User: A tyrosine stands on a loop at this site, which also takes in a stretch of helix and a proline. The target is a Lactobacillales hydrolase of the HAD superfamily, subfamily IA, and the design is an 82-residue minibinder.

Target sequence: MQYAIFDLDNTILDFDRAEAANLAAVFQHHGVTDIRRAENEYQAYNETVWQQIEQGADRDSLLDQRFQVFLGTLGITVDGPAVQQEYDQLLAHSYQVIPGAHELLRTLTNAGLTLLVGTNGIKHTQLSRLAGAHMTPYFDHIFISESIGYAKPNPHFFNAIHDQYPDMNATNTVMIGDSLRSDIAGAATVQLPSIWYNPQHVHNDTTIAPTYTVDNFKQLQKLLLTA

Starting binder: MSRTRQEILFLYEEEDEDGRLRKMAFLADVTTNPDGSIFEMDVTEFDYDPDDYEVDPPFYTIVEADSEDEEAIRARAIEVVR

Co-folded model of the target and the binder:
Amino acid sequence: MQYAIFDLDNTILDFDRAEAANLAAVFQHHGVTDIRRAENEYQAYNETVWQQIEQGADRDSLLDQRFQVFLGTLGITVDGPAVQQEYDQLLAHSYQVIPGAHELLRTLTNAGLTLLVGTNGIKHTQLSRLAGAHMTPYFDHIFISESIGYAKPNPHFFNAIHDQYPDMNATNTVMIGDSLRSDIAGAATVQLPSIWYNPQHVHNDTTIAPTYTVDNFKQLQKLLLTA
Amino acid sequence: MSRTRQEILFLYEEEDEDGRLRKMAFLADVTTNPDGSIFEMDVTEFDYDPDDYEVDPPFYTIVEADSEDEEAIRARAIEVVR
Repeated sequence: MQYAIFDLDNTILDFDRAEAANLAAVFQHHGVTDIRRAENEYQAYNETVWQQIEQGADRDSLLDQRFQVFLGTLGITVDGPAVQQEYDQLLAHSYQVIPGAHELLRTLTNAGLTLLVGTNGIKHTQLSRLAGAHMTPYFDHIFISESIGYAKPNPHFFNAIHDQYPDMNATNTVMIGDSLRSDIAGAATVQLPSIWYNPQHVHNDTTIAPTYTVDNFKQLQKLLLTA
Repeated sequence: MSRTRQEILFLYEEEDEDGRLRKMAFLADVTTNPDGSIFEMDVTEFDYDPDDYEVDPPFYTIVEADSEDEEAIRARAIEVVR
């Protein structure tokens, strides 16, 4: 294996832990009294927001409105775009890592693999999170959907990566991520092998078929170093 | 056709709303073409306190920032990589 393309959120950086802390801070700041209940109800609502975005709805409009809509169901009136900006700033400074990620990335780099990031997100946010986690030097390049103009699973996202690394092919490259819909499906559109990182043992109830599935970084490391 | 990548850490402190000093950095991640022109540069601010992290960042060029202005940091990064 020569190239490993890593997703960030919930693969290398602990987005779930970052989001929980940031939601708690936002909800407390805006007068939510039952934080745990609000977080649970928000998660269900936010899932519907992302489903609409995946179906082609305007991302920026939906994200700018989601805190206004959600907090409105609790009787709290807010400036939606302002609260979204507050959340984005908190997220940009959230440096939680998946345990073992530093050791994994250091080991793969020392073994001579070229490590790349392929992430959906805002350029400033993802770059700040990588820098604050001290992970930027592990990666030869960081590909971010906002910069590319296309998001995973769109094949144009992966074509942009291939344009910078033209010797990439299915025998020397693998996509690694936690999301079947973006990472694994996206790799399939350009006929790259994929590794589904599934530490929570989520059942795959889709037709999306990863090339490999791992549930920890030791299995991931062994796969990448013995292929 | 070999490009060169350099990471430069510009250290600074800023005051928060309570007047407390936060330790901060800009990371300038600069890629240059073989002819010395800039191929790509990203300048990103983040919270940085080397005593608060379990893993030190390897191999940054470390510079004391004399500005919190990103445009000034970009200009200094260009000077450093030359």

How do they meet?

Advisor: The complexes are modeled rather than measured, and every binding outcome drawn from them is a prediction. The binder's third strand runs from Asp42, paired with target Lys123, to Asp47, which hydrogen-bonds to that tyrosine, Tyr95. Its first two strands and several loop residues meet the target mainly between Ala131 and Phe139. Each step edits the best binder so far, called the reference.

User: What does R5Q/L27M/V55E/Y60L do to the starting design?

Advisor: It is much less likely to bind, by the model. In the reference, binder Arg5 on the first strand hydrogen-bonds to the backbone of target Thr136 and Phe139. Binder Leu27 rests against target Ala131 and Thr136, while binder Val55 and Tyr60 meet target His102 and Pro137, respectively. The variant has no reliable placement, and no single edit can be blamed.

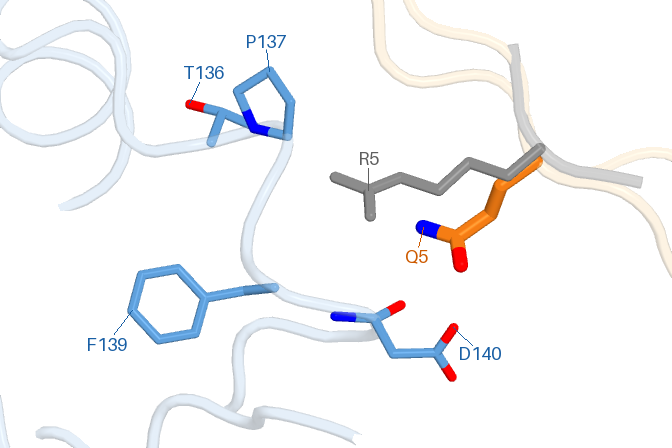
R5Q overlaid on the reference pose near target Thr136 and Phe139, with the old side chain gray, the new one orange and target residues blue. Dashes in these pictures mark polar contacts in a single prediction; the text follows the consensus of the predictions, so the two can differ.

User: And R22M/D42K/E45K/Y48M?

Advisor: The calculation strongly disfavors it and settles on no arrangement. Binder Asp42 forms a salt bridge with target Lys123, so a lysine there plausibly turns attraction into repulsion. But the step also alters binder Glu45, whose backbone bonds to target Ser128, and binder Tyr48, which lies against target His134.

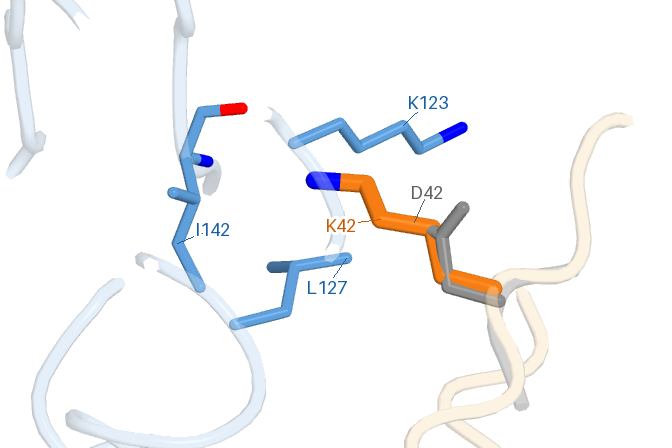
D42K overlaid on the reference pose, with target Lys123 and Leu127.

User: How does R5I/M24L fare?

Advisor: It is expected to hurt badly, and no dependable complex emerges. Binder Met24 only grazes target His93, so Arg5 is the likelier loss: an isoleucine side chain cannot donate hydrogen bonds to the target backbone.

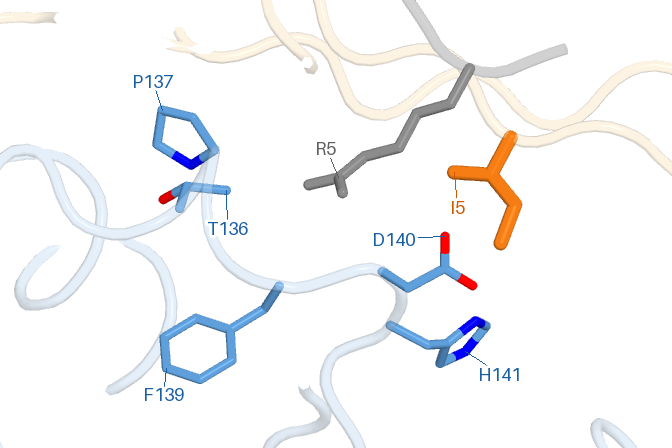
R5I beside target Thr136, Phe139 and Asp140.

User: What about E7P?

Advisor: Predicted binding is about the same, so the reference stays. Proline touches target Pro137 from the first strand, as the glutamate does. Elsewhere, binder Asp47 loses its side-chain hydrogen bond to target Tyr95, with no evident net cost.

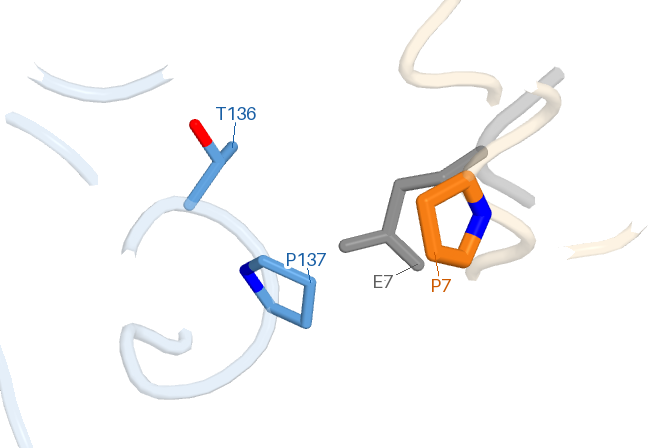
E7P beside target Thr136 and Pro137.

User: What happens with R22H/D29E/E40D/D42S?

Advisor: Binding becomes far less likely, by the model, which cannot place the variant with confidence. Binder Arg22, Asp29 and Glu40 hardly reach the target. Serine at 42 cannot keep the salt bridge to target Lys123, a reasonable suspect, though the edit is not isolated.

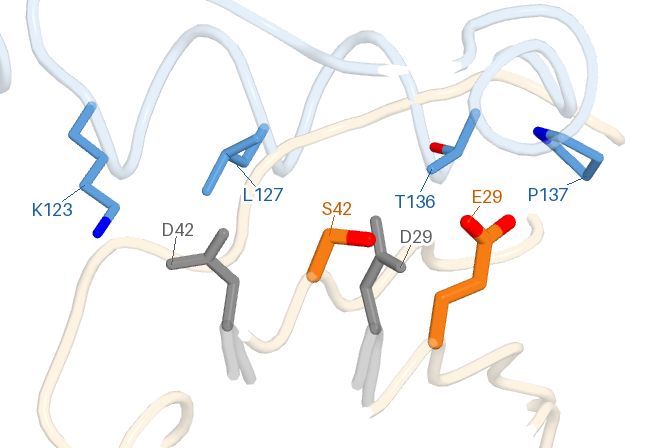
D42S and D29E overlaid on the reference pose, with target Lys123, Leu127 and Thr136.

User: And D47K alone?

Advisor: This edit is heavily disfavored by the calculation. Binder Asp47 hydrogen-bonds to target His93 and Tyr95 through its side chain, and to Tyr95 through its backbone. With lysine there is no trustworthy pose, suggesting that a long, positive side chain suits this spot poorly.

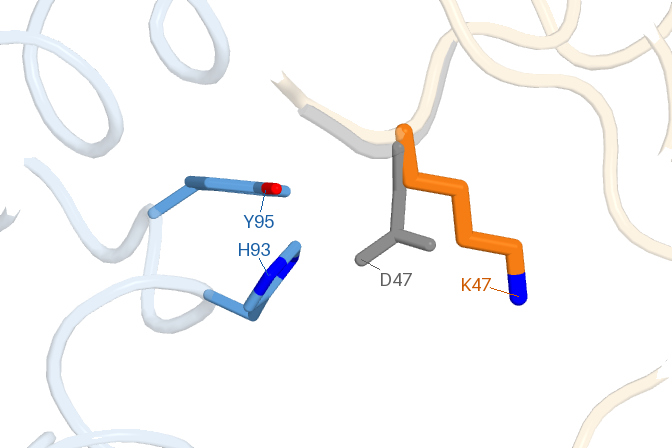
D47K overlaid on the reference pose, with target His93 and Tyr95.

User: What does T44V do?

Advisor: It is expected to help, and the variant becomes the reference. Both side chains sit on the third strand against Leu127 and Ser128 of the target helix. Valine keeps threonine's branched shape but replaces its hydroxyl with a methyl, which probably suits the nonpolar leucine better.

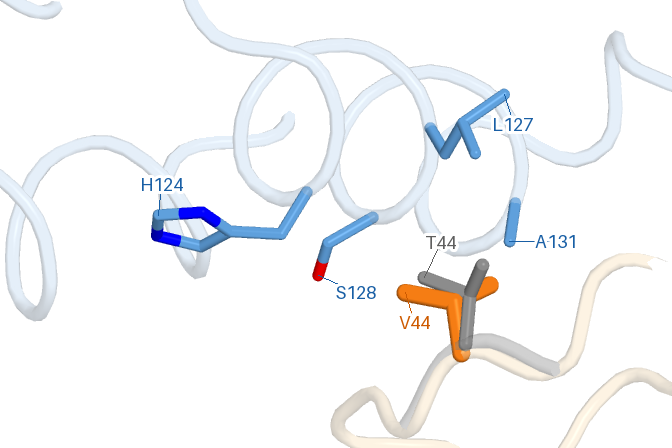
T44V with target His124, Leu127, Ser128 and Ala131.

User: How about V44A/F59L?

Advisor: The calculation favors the pair, and both edits carry forward. Binder Ala44 keeps target Leu127 but gives up Ser128, while loop position 59 has no lasting contact before or after. The binder's loop contacts shift: Asp52 reaches target His134 and Tyr53 bonds to the backbone of target Ala131, as binder Tyr48, Val55 and Pro58 lose their contacts. Neither edit can be credited alone.

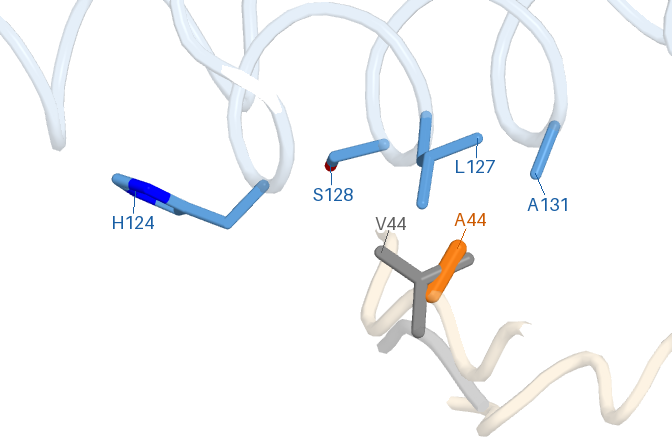
V44A with target Leu127 and Ser128.

User: What comes of R5Y/L27T/A44Y/D47I?

Advisor: It is far less likely to bind, by the model, with no convincing pose. The side chains that hydrogen-bond from binder positions 5 and 47 are replaced, and position 27 becomes smaller and more polar beside target Ala131. Tyrosine at 44 may also crowd target Leu127. Any of these could contribute.

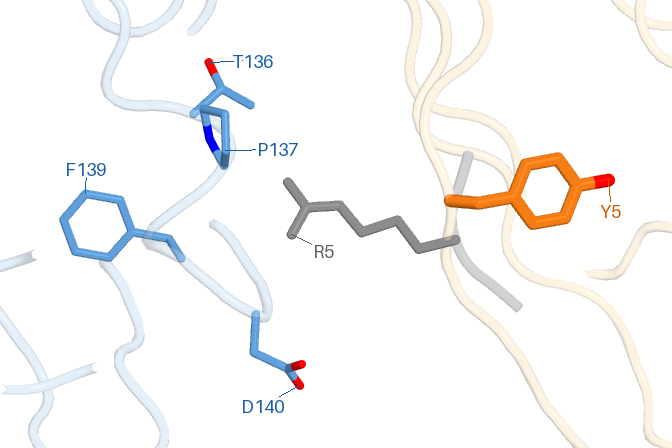
R5Y overlaid on the reference pose, with target Thr136 and Phe139.

User: And E45D/Y53H?

Advisor: Together they are expected to hurt. Binder Asp45 keeps the backbone bond to target Ser128 and adds hydrogen bonds to target His93 and His124. However, binder His53 loses the tyrosine's hold on target Ala131 and His134, and neighboring loop contacts reshuffle. That loss may outweigh the added bonds.

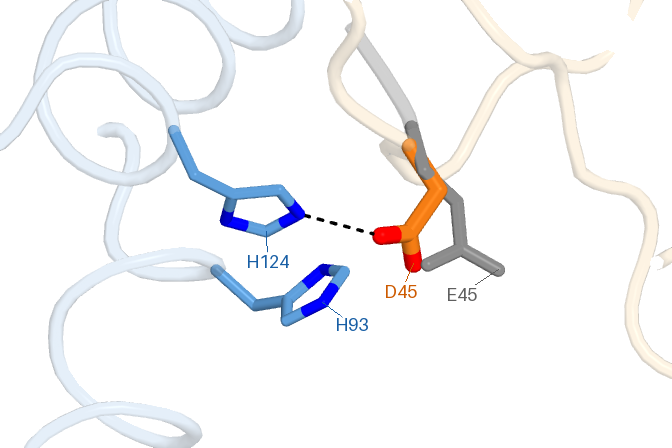
E45D with target His93 and His124.

User: What about E7F?

Advisor: It is strongly disfavored by the calculation. Binder Glu7 only brushes target Thr136 and Pro137 in this reference, yet the phenylalanine variant cannot be reliably placed. The contacts do not explain why.

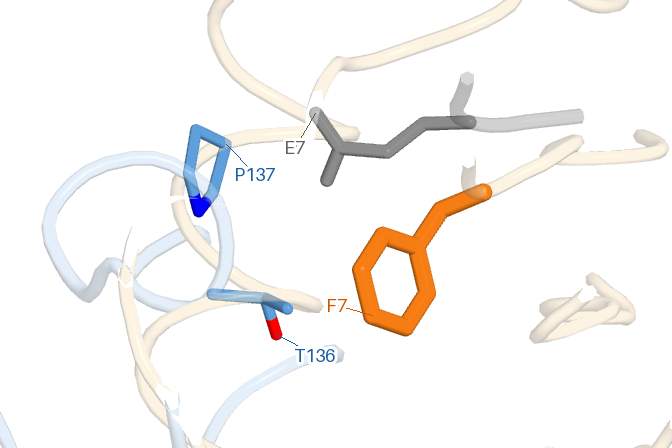
E7F overlaid on the reference pose, with target Thr136 and Pro137.

User: How does E7F/A44V/D47E/P58D fare?

Advisor: It is much more likely to bind, by the model, and becomes the reference. Binder Phe7 lies against target Pro137, and binder Val44 spans target His124, Leu127 and Ser128. Binder Glu47 keeps its packing and backbone bond with target Tyr95 but lacks aspartate's side-chain bonds. Binder Asp58 makes no stable contact.

Elsewhere, binder Arg5 trades the backbone of target Thr136 for that of Asp140, and binder Glu45 bonds to target His124. In the binder's loop, Tyr48 replaces Asp52 against target His134, and Tyr53 loses its bond to target Ala131. Fuller nonpolar contact may contribute, but no edit is isolated. Since E7F alone is strongly disfavored, its effect appears to depend on the accompanying edits.

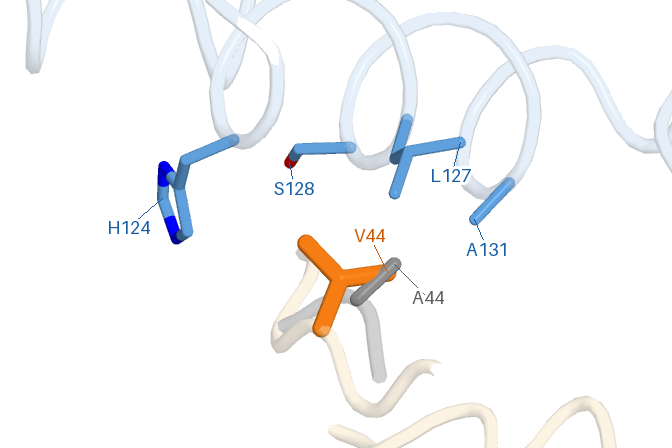
A44V with target His124, Leu127 and Ser128.

User: What does R5Y/Y60M do?

Advisor: The pair is expected to hurt a great deal, and the binder adopts a different pose. Its Tyr5 touches target His141 and Gln164 in place of arginine's bonds to the backbone of target Phe139 and Asp140. Binder Met60 still meets target Pro137 and adds Thr136, so the lost hydrogen bonds are the likelier cause.

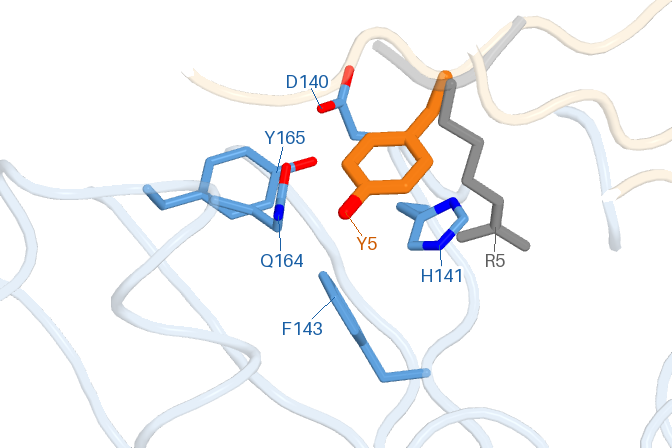
R5Y with the old binder overlaid on the new pose, near target Asp140, His141 and Gln164.

User: And R5M/R22M?

Advisor: The calculation disfavors this by a wide margin. Binder Met5 reaches target Asp140 but makes neither of arginine's hydrogen bonds, while binder position 22 gives up only a glancing touch on target His93. A long side chain alone seems insufficient at position 5.

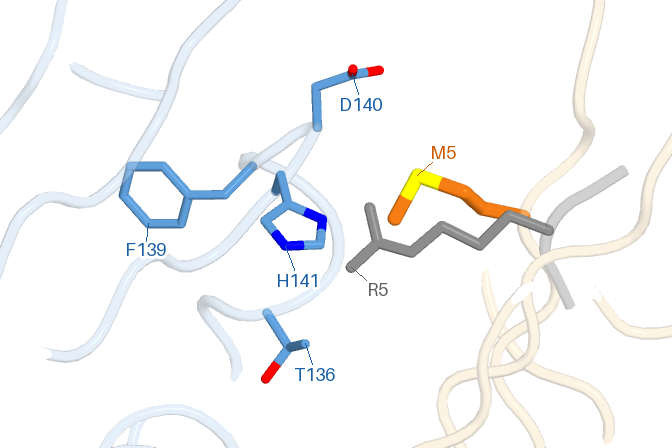
R5M with target Phe139, Asp140 and His141.

User: What happens with E45R/F46P/E47R/L59P?

Advisor: By the model, binding is much less likely. Binder Arg45 loses the bonds to target His124 and Ser128. Binder Pro46 keeps target Ala131 and Gly132 but lacks phenylalanine's contact with target Tyr95. That tyrosine still meets binder Arg47, and binder Pro59 settles against target Pro137. Proline may distort the third strand, and the two charge reversals may add to the cost.

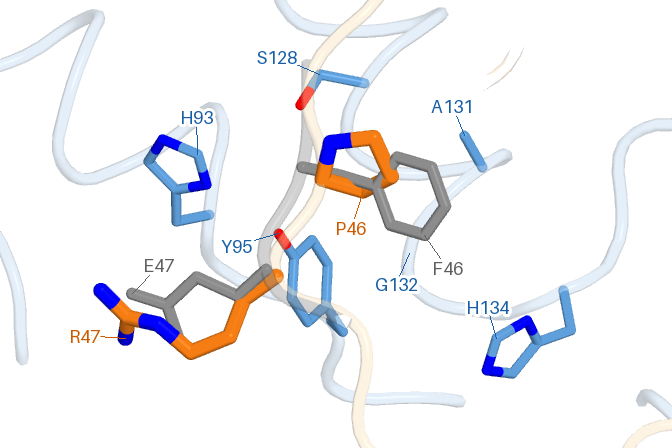
F46P and E47R with target Tyr95, Ala131 and Gly132.

User: How about L27V/E47D?

Advisor: The calculation has no clear preference, and the reference stands. The shorter binder Val27 loses target Thr136 and scarcely reaches Ala131, while binder Asp47 regains side-chain bonds to target His93 and Tyr95. The effects may cancel, or both may be small.

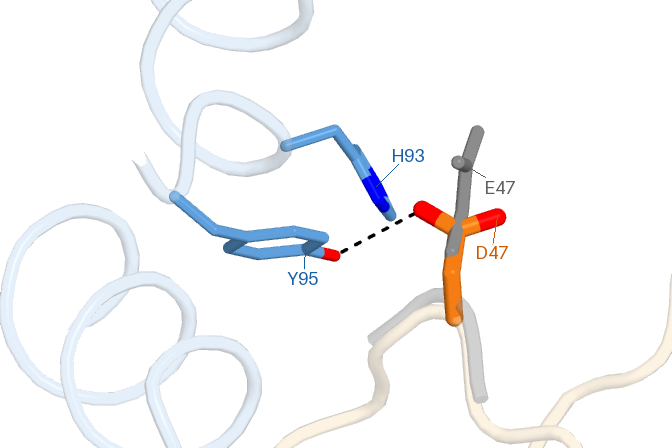
E47D with target His93 and Tyr95.

User: And E40L?

Advisor: It is expected to hurt. Binder Glu40 only skims target His141, and leucine makes no lasting contact. Yet binder Arg5 loses its bond to target Asp140, and binder Val44 loses target His124. The glutamate may support the interface indirectly, perhaps by positioning the arginine.

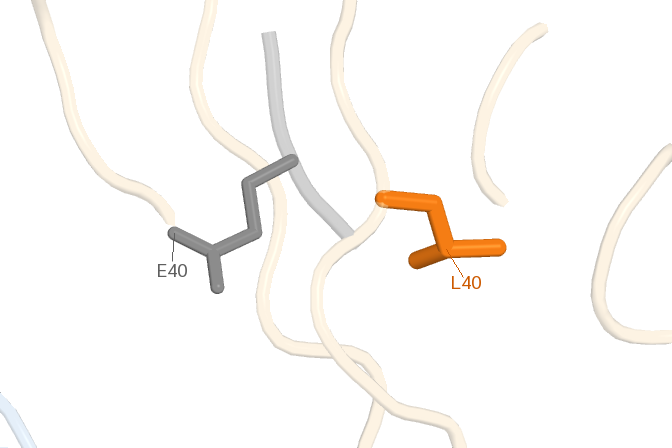
E40L with the old binder overlaid on the new pose and no target residue close enough to draw.

User: What comes of F46W/E47L?

Advisor: The pair is sharply disfavored by the calculation, leaving the placement uncertain. Binder Phe46 fits against target Tyr95, Ala131 and Gly132, where tryptophan may be too bulky. Leucine at 47 also removes the acidic group near target Tyr95, and the two effects cannot be separated.

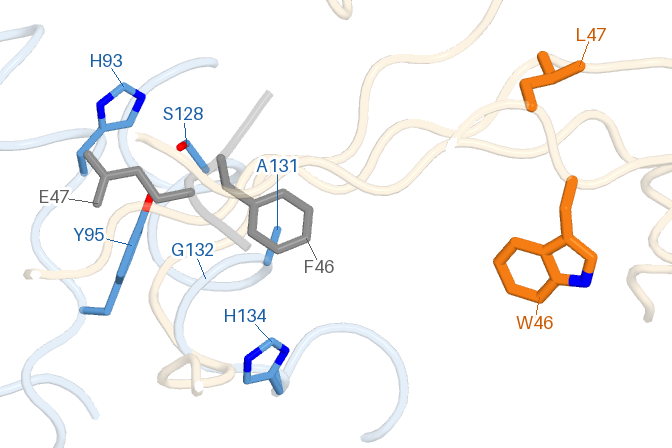
F46W and E47L overlaid on the reference pose, with target Tyr95, Ala131 and Gly132.

User: Which design ranks best overall?

Advisor: The one carrying E7F/T44V/D47E/P58D/F59L relative to the start. It is far more likely to bind than the starting design, by the model, and its interface is predicted with confidence.

Its sequence: MSRTRQFILFLYEEEDEDGRLRKMAFLADVTTNPDGSIFEMDVVEFEYDPDDYEVDPDLYTIVEADSEDEEAIRARAIEVVR

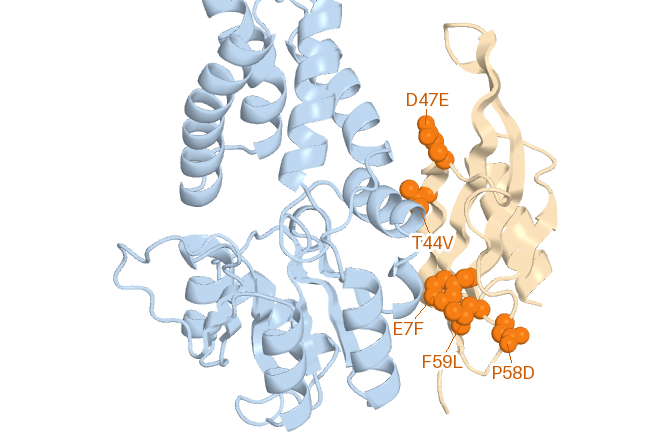
The whole final complex, with the target pale blue, the binder pale orange and side chains that differ from the start as orange spheres.

User: What does this target want from a binder?

Advisor: The predictions favor arginine at binder position 5, bonding to the backbone of target Phe139 and Asp140, and aspartate at 42, opposite target Lys123. Every variant replacing either ranks far lower, though always with other edits present.

Along the binder's third strand, they favor a small nonpolar residue at 44 against target Leu127, glutamate at 45 near target His124 and Ser128, phenylalanine at 46 over target Ala131 and Gly132, and either acidic residue at 47 beside target Tyr95. Around that strand, the best design sets binder Leu27 against target Ala131 and Thr136, binder Tyr48 and Tyr53 against target His134, and binder Tyr60 and Phe7 against target Pro137, although Phe7 is favored only in combination.

The predictions argue against lysine at binder position 47 and leucine at 40. Less directly, from combined edits, they also argue against positive charge at 42 or 45, a bulky ring at 44, and proline or tryptophan at 46.